# Mutating a minibinder against ribosome-binding factor A

The target is ribosome-binding factor A from Lentisphaerota.

Target sequence: MAVDRLKRVNELLRRELSRVFEVLVNPECQSLVTITDVRVAPDLRDATVFVSVYGDEQASQAVLALLAKKRSQIQHAMSRKVILKYTPRLRFELDQTAAKADRVMAILESLQLEEGGERAPAEPKTATGDDLA

Starting binder sequence: SNEEKAQARLDLKILVTIILIKEHIKKYGYIEKPSVVRFANRLKPKASKKIRPIIDEMIEYLAKLIDEVERQQ

Backbone model:
């Protein structure tokens, strides 16, 4: 049974780009950046890389900006590991899974989980100024 | 109180986030252990102290899961 050549290229790129991200991207982020899908154009000149970002809400835009800034470095590292007729130009997009944590939280809140709990004063917070939603 | 509700919501969001990372590892298998462990440890101080031991157990589980998935490749 024949397997689409582009499907095999997509999977190869997804694996190798994930390894490249571990070296060039994740060490510079407060978030966790993962690749969920790669879709290469039929002529192998362009590819869209779908990323999920685990972190606060602002992290996704910072990651996209970082990826755009590092695009040439990422493409170069990929080309040393994957031999293709062309090195496809990469475009980075957020995957819908990047919002999964927020969607789960919204569902839980719509079920009104744990309302009117204890009224005891909360423990004092540490004096650090690190506020994350 | 509002502070207790906010902390509970943050605790749940942290646990959900770690669970989603687990599902990613099982589905795709191409995530490096140091990145996962570093990120999860960064989340832990934001959680209430009562769930931090749970997060430690989840981190250990994720590390073993990554090793298991890599062995099956």
């Amino acid at each position: 049974m024949a397997v689409d050549r582009l499907k095999r290229v997509n999977e190869l790129l997804r694996r190798e780009l994930s390894r490249v991200f571990e070296v060039l991207v994740n060490p510079e982020c407060q978030s966790l950046v993962t690749i969920t899908d790669v879709r290469v154009a039929p002529d192998l000149r362009d590819a869209t890389v779908f990323v999920s970002v685990y972190g606060d809400e602002q992290a996704s835009q910072a990651v996209l900006a970082l990826l755009a800034k590092k695009r040439s470095q990422i493409q170069h590292a990929m080309s040393r590991k994957v031999i293709l007729k062309y090195t496809p130009r990469l475009r980075f997009e957020l995957d819908q899974t990047a919002a999964k944590a927020d969607r789960v939280m919204a569902i839980l809140e719509s079920l009104q989980l744990e309302e009117g709990g204890e009224r005891a004063p909360a423990e004092p917070k540490t004096a650090t100024g690190d506020d994350l939603a | 109180s509002n502070e207790e509700k906010a902390q509970a919501r943050l605790d749940l969001k942290i646990l959900v986030t770690i669970i989603l990372i687990k599902e990613h590892i099982k589905k795709y298998g191409y995530i490096e252990k140091p990145s996962v462990v570093r990120f999860a440890n960064r989340l832990k101080p934001k959680a209430s102290k009562k769930i931090r031991p749970i997060i430690d157990e989840m981190i250990e589980y994720l590390a073993k899961l990554i090793d298991e998935v890599e062995r099956q490749q």

All structures and effects here are computed, not measured by experiment.

## 1. Leu20→Lys and Phe39→Arg

After Leu20→Lys and Phe39→Arg, the binder's predicted affinity for the target is far lower. Originally, Leu20 in helix 1 rests against target Lys100 and Ala101, while Phe39 in helix 2 covers target Ser31, Leu32, Tyr54 and Gly55. The variant cannot be placed reliably on the target. Charges probably suit these largely nonpolar contacts poorly, though the two effects cannot be separated. The starting design remains the running best.

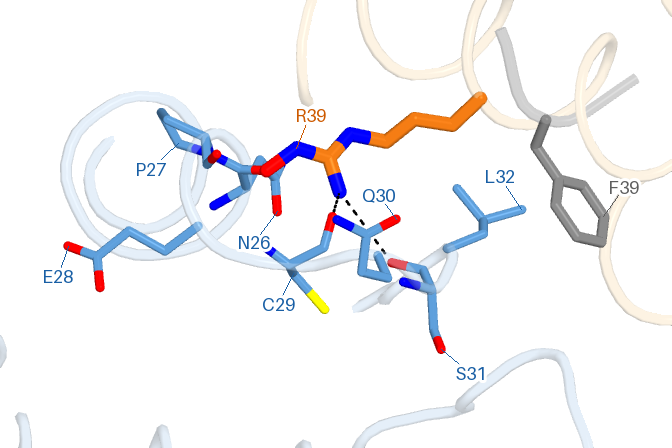
Binder Phe39→Arg, with the old side chain gray, the new one orange, and target residues including Gln30, Ser31 and Leu32 blue. Only one of the repeated predictions is pictured each time, with dashes for its possible hydrogen bonds; the description keeps to bonds found in a majority of the models.

## 2. Lys13→Met and Tyr28→Ser

Against the running best, Lys13→Met with Tyr28→Ser likely ties on binding. Methionine keeps lysine's contact with target Met105 but gives up its salt bridge to target Asp102. Serine only grazes target Arg14 and Thr36, where tyrosine lay. A new salt bridge from binder Glu32 to target Arg19 may offset these losses. Neither mutation is kept.

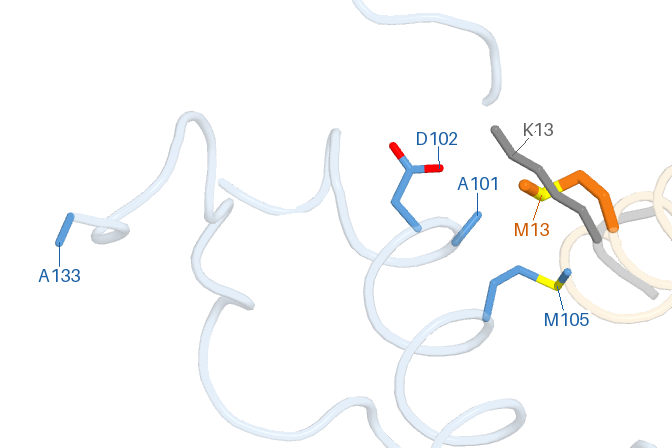
Binder Lys13→Met beside target Ala101, Asp102 and Met105.

## 3. Val16→Ile

Relative to the running best, Val16→Ile is predicted to make an equivalent binder. Valine, in helix 1, meets Ala101 and Val104 on a target helix. Isoleucine keeps both and also reaches target Met105, so the site seems to accept an extra carbon without rewarding it. Valine stays.

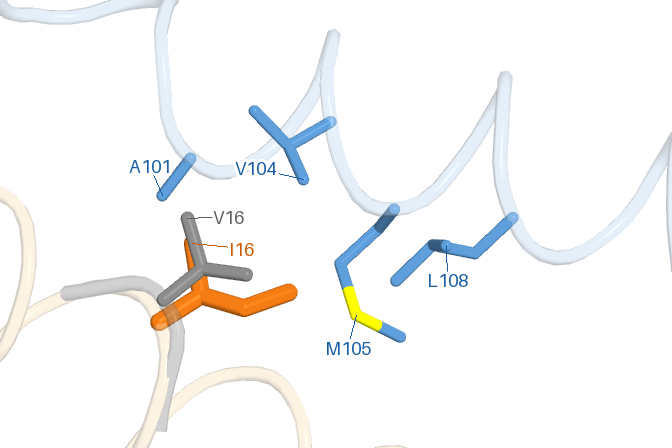
Binder Val16→Ile with target Ala101, Val104, Met105 and Leu108.

## 4. Phe39→Ala and Lys49→Leu

Phe39→Ala with Lys49→Leu is likely, relative to the running best, detrimental to binding. Of the patch under the phenylalanine ring, alanine reaches only target Leu32, and the binder shifts. Binder position 49, in helix 3, makes no lasting contact before or after. The missing ring is thus the likelier cause, although it is not tested alone. Both mutations are dropped.

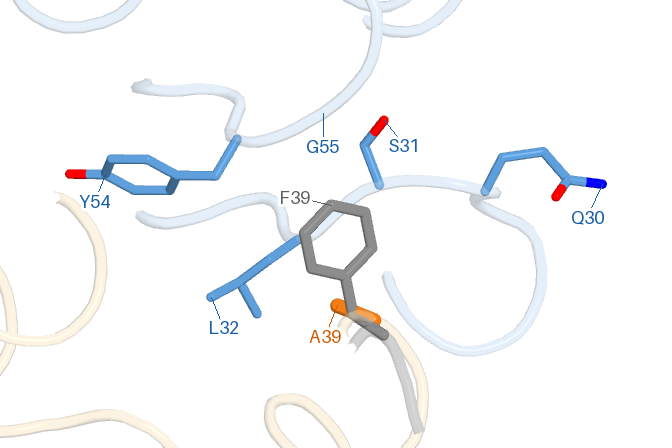
Binder Phe39→Ala with target Ser31, Leu32, Tyr54 and Gly55.

## 5. Leu10→Phe

When Leu10→Phe is introduced into the running best, predicted binding holds steady. This helix 1 leucine only brushes target Leu132, and phenylalanine finds no consistent partner, suggesting a peripheral position. Elsewhere, binder His24 gains contact with target Thr36, and binder Arg42 loses a hydrogen bond to target Gln30. Leucine is retained.

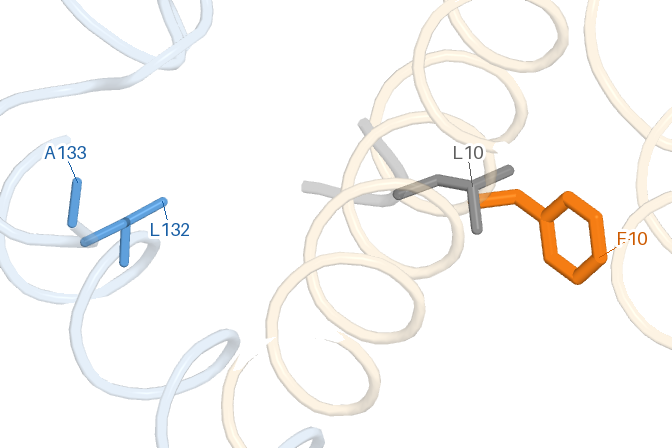
Binder Leu10→Phe near target Leu132 and Ala133.

## 6. Phe39→Tyr

Computed against the running best, Phe39→Tyr comes out flat for binding. The binder shifts, but the ring still covers target Ser31, Leu32 and Tyr54, and the new residue hydrogen-bonds to the backbone of target Tyr54. An aromatic face seems to be what matters, with the hydroxyl bringing no net gain. Phenylalanine stays.

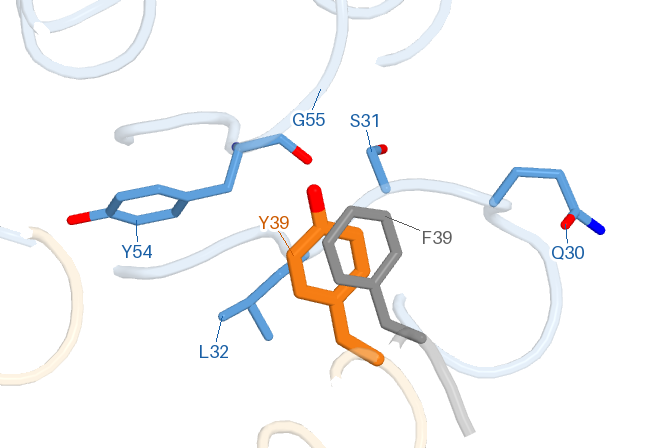
Binder Phe39→Tyr with target Gln30, Ser31, Leu32 and Tyr54.

## 7. Thr17→Tyr and Ser35→Lys

After Thr17→Tyr and Ser35→Lys, the modelled affinity is lower. In helix 1, tyrosine extends threonine's contact with target Tyr54 to target Gly55 and Ala101. In helix 2, lysine replaces serine's hydrogen bond to target Glu22 with a salt bridge.

However, the binder moves, its Lys13 loses the bridge to target Asp102, and its Glu32 approaches the similarly charged target Glu22. The larger side chains may buy local contacts at the expense of overall fit. Neither is kept.

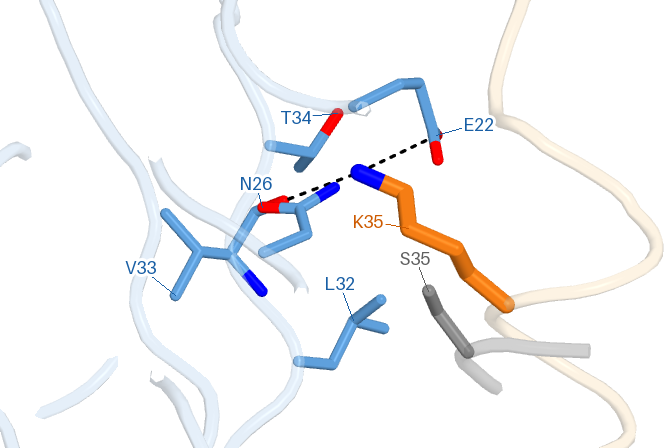
Binder Ser35→Lys with target Glu22, Asn26, Leu32 and Val33.

## 8. Lys5→Ala and Pro45→Ala

Against the running best, Lys5→Ala with Pro45→Ala likely wins on binding. Neither position, in helices 1 and 2 respectively, engages the target consistently before or after. Binder Glu32 gains a salt bridge to target Arg19, but that also accompanies the tie in step 2. Alanine favors helices whereas proline disrupts them, so a steadier fold is one possible explanation. Both mutations enter the running best.

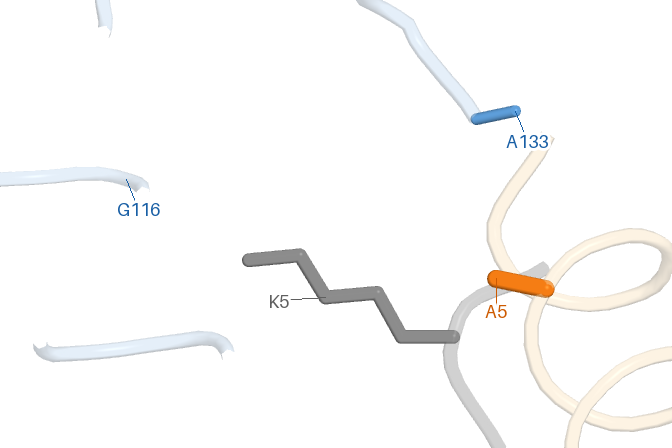
Binder Lys5→Ala with target Gly116 and Ala133.

## 9. Arg9→Ile and Lys22→Ile

Relative to the running best, Arg9→Ile with Lys22→Ile is expected to make a poorer binder. Both lie in helix 1. Binder Arg9 leans on target Met105 and pairs with target Glu109; isoleucine touches both but cannot form the salt bridge. Binder position 22 stays out of the interface, so the lost charge pair is the more plausible cause. Both mutations are discarded.

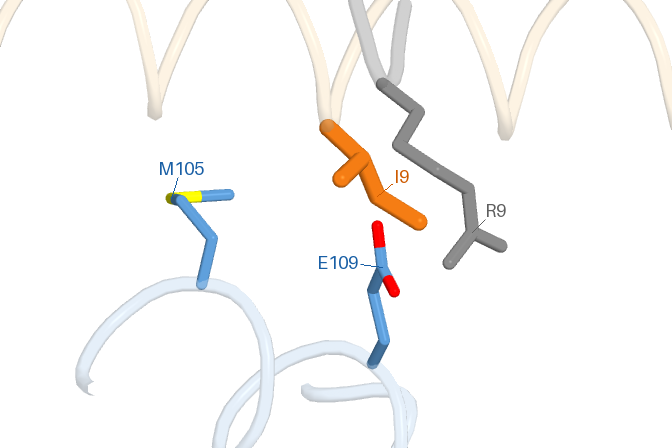
Binder Arg9→Ile beside target Met105 and Glu109.

## 10. Arg9→Leu and Glu32→Arg

Arg9→Leu with Glu32→Arg is likely detrimental to binding, relative to the running best. Leucine also forfeits the bridge to target Glu109. In the binder's loop, Arg32 puts a positive charge near target Arg19, formerly glutamate's partner, and binder Arg38 loses its bridge to target Glu22. Either mutation could hurt by spoiling the match of charges, and neither is kept.

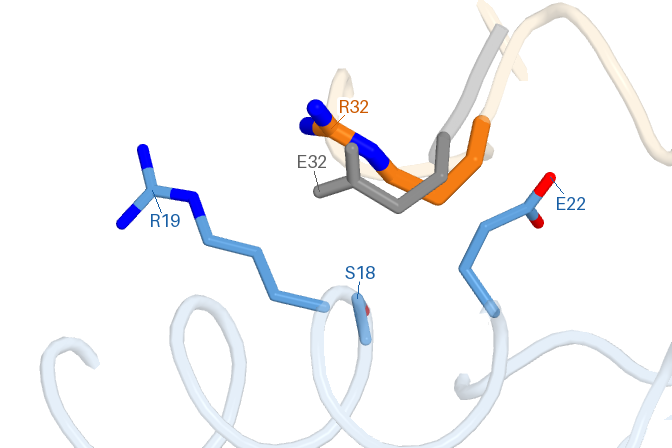
Binder Glu32→Arg with target Ser18, Arg19 and Glu22.

## 11. Thr17→Trp and His24→Tyr

When Thr17→Trp and His24→Tyr are introduced into helix 1 of the running best, predicted binding declines. Tryptophan keeps the contact with target Tyr54 and adds target Gly55. Tyrosine spreads from target Thr34 to Thr36 and hydrogen-bonds to the backbone between them, but histidine's hydrogen bond to target Tyr54 disappears. That loss may matter, as may bulk at binder position 17, echoing step 7. The pair is dropped.

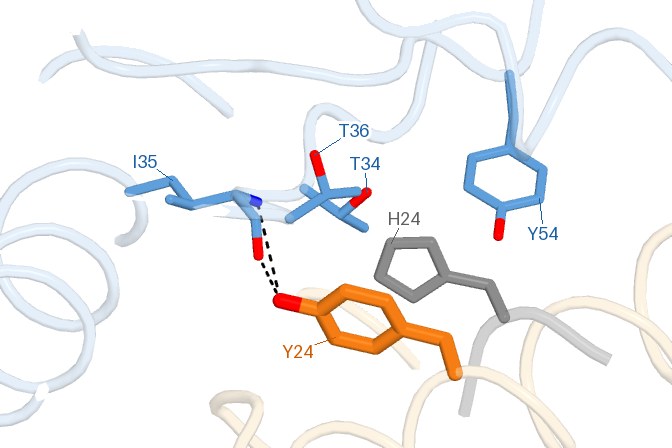
Binder His24→Tyr with target Thr34, Ile35, Thr36 and Tyr54.

## 12. Glu32→Asp

Computed against the running best, Glu32→Asp is negative for binding. Aspartate has the same charge but is one carbon shorter. It loses the salt bridge to target Arg19 and sits near the negative target Glu22, while binder Ser35 loses its hydrogen bonding to that residue. Reach appears to matter as well as charge, and glutamate stays.

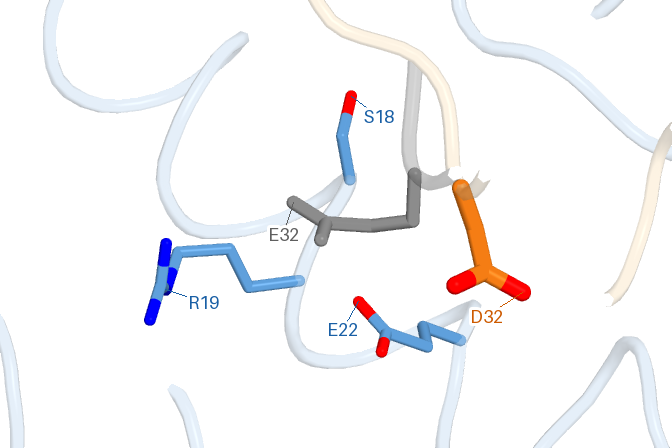
Binder Glu32→Asp with target Ser18, Arg19 and Glu22.

## 13. Arg38→Lys

After Arg38→Lys, the predicted affinity is lower. From helix 2, arginine forms a salt bridge with target Glu22, whereas lysine merely skims target Pro27. Arginine's longer side chain and broad guanidinium group probably span a gap that lysine does not. Arginine is retained.

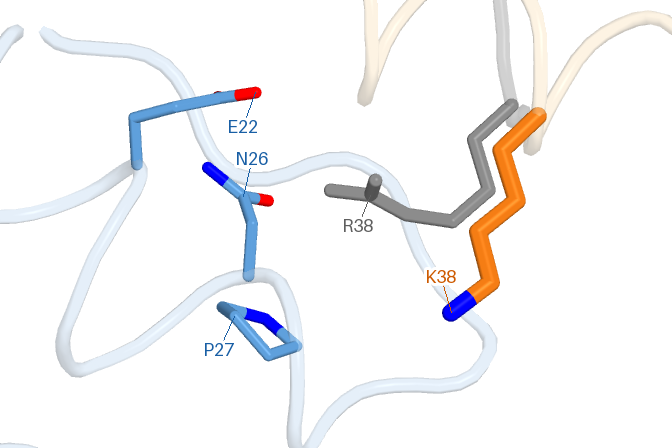
Binder Arg38→Lys with target Glu22, Asn26 and Pro27.

## 14. Leu20→Ala and Ile21→Glu

Against the running best, Leu20→Ala with Ile21→Glu likely loses heavily on binding. Binder Leu20 lies along target Ala99, Lys100 and Ala101, and its neighbor Ile21 meets target Leu32 and Tyr54. No dependable bound arrangement emerges for the variant. Shrinking one hydrophobic side chain and charging the next plausibly dismantles the interface's nonpolar center. Neither mutation is kept.

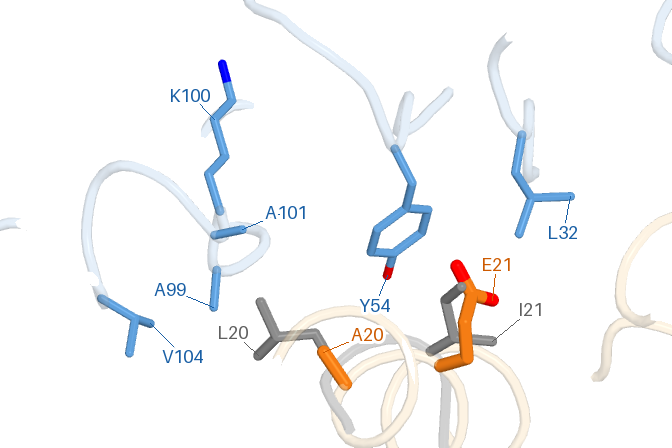
Binder Leu20→Ala and Ile21→Glu, overlaid on the earlier design's pose, with target Leu32, Tyr54, Lys100 and Ala101.

## 15. Glu57→Ala

Relative to the running best, Glu57→Ala is predicted to make a better binder. Neither side chain at this helix 3 position holds a contact with the target, so contacts do not explain the gain. An effect on the binder's own helix or net charge is possible. The mutation joins the running best.

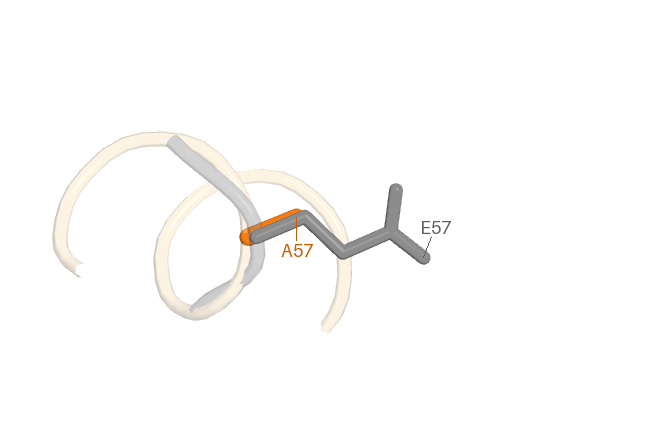
Binder Glu57→Ala, with no target residue near enough to show.

## 16. Ile31→Tyr and Phe39→Val

Ile31→Tyr with Phe39→Val is likely, relative to the running best, strongly detrimental to binding. In the loop, isoleucine rests on target Thr34, but tyrosine meets target Arg15 instead. Valine retains target Ser31 and Leu32 while losing the ring's contacts with target Gln30 and Tyr54. Losing the ring probably hurts, and the milder decline with alanine in step 4 hints that the loop mutation does too. Both are discarded.

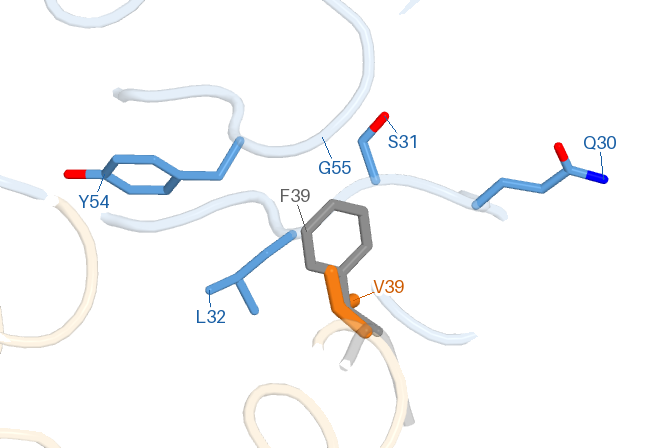
Binder Phe39→Val with target Gln30, Ser31, Leu32 and Tyr54.

## 17. Glu23→Asp and Lys26→Leu

When Glu23→Asp and Lys26→Leu are introduced into the running best, modelled binding improves. Both sit in helix 1 and lack persistent target contacts before and after. The interface offers no explanation, and neither mutation can be credited alone. Both are carried forward.

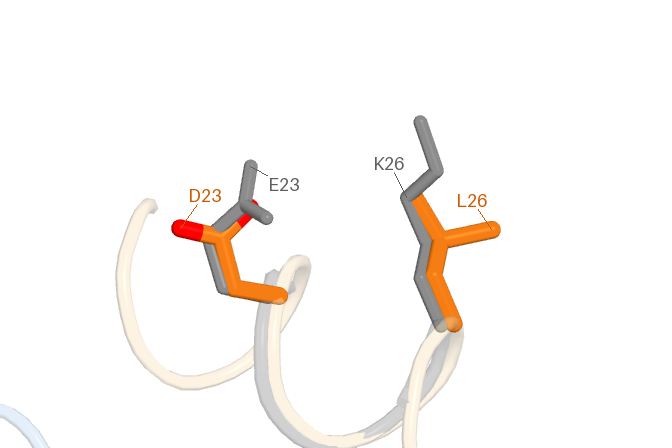
Binder Glu23→Asp and Lys26→Leu, with no target residue close enough to draw.

## 18. Pro34→Thr

Computed against the running best, Pro34→Thr is strongly negative for binding. Proline, early in helix 2, sits against target Glu22, and threonine lets that contact go. Binder Lys13, Leu20 and Glu32 also lose contact with target Ala101, Ala99 and Arg19, respectively. Proline's rigid ring may set the backbone geometry that aligns the wider interface. Proline stays.

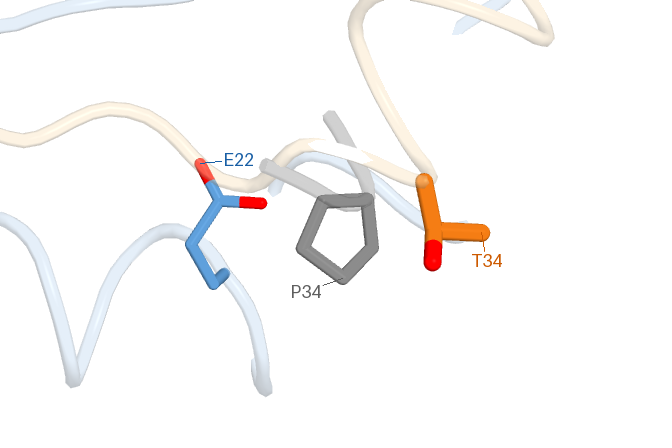
Binder Pro34→Thr beside target Glu22.

## The resulting design and what the target wants

The overall best carries Lys5→Ala, Glu23→Asp, Lys26→Leu, Pro45→Ala and Glu57→Ala. It is predicted to bind far better than the start, with a confidently modelled interface.

Final binder sequence: SNEEAAQARLDLKILVTIILIKDHILKYGYIEKPSVVRFANRLKAKASKKIRPIIDAMIEYLAKLIDEVERQQ

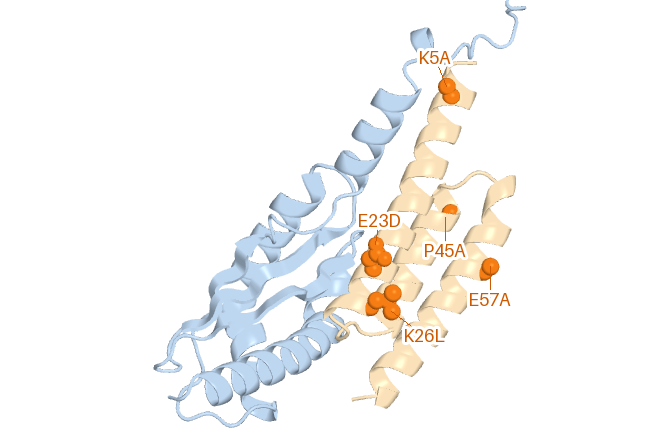
The final complex, with the target pale blue, the binder pale orange, and side chains that differ from the start as orange spheres.

Every retained mutation lies outside the stable contacts, so the predictions favor preserving this interface while tuning the scaffold around it.

At the center, they favor hydrophobic side chains at binder positions 20 and 21, facing target Ala101, Leu32 and Tyr54, and valine or isoleucine at 16. Binder position 39 does best with an aromatic ring, phenylalanine or tyrosine, over target Leu32 and Tyr54.

Around that center, they favor binder Arg38 paired with target Glu22, binder Pro34 against the same residue, and binder Glu32 reaching target Arg19, although that contact is not a salt bridge in the final model. Paired mutations give less certain support for binder Arg9 opposite target Glu109, and for binder Thr17 and Ile31.

The predictions argue against charging or shrinking the nonpolar center, adding bulk merely to gain contacts, and shortening binder Glu32 or Arg38, even when the charge is preserved.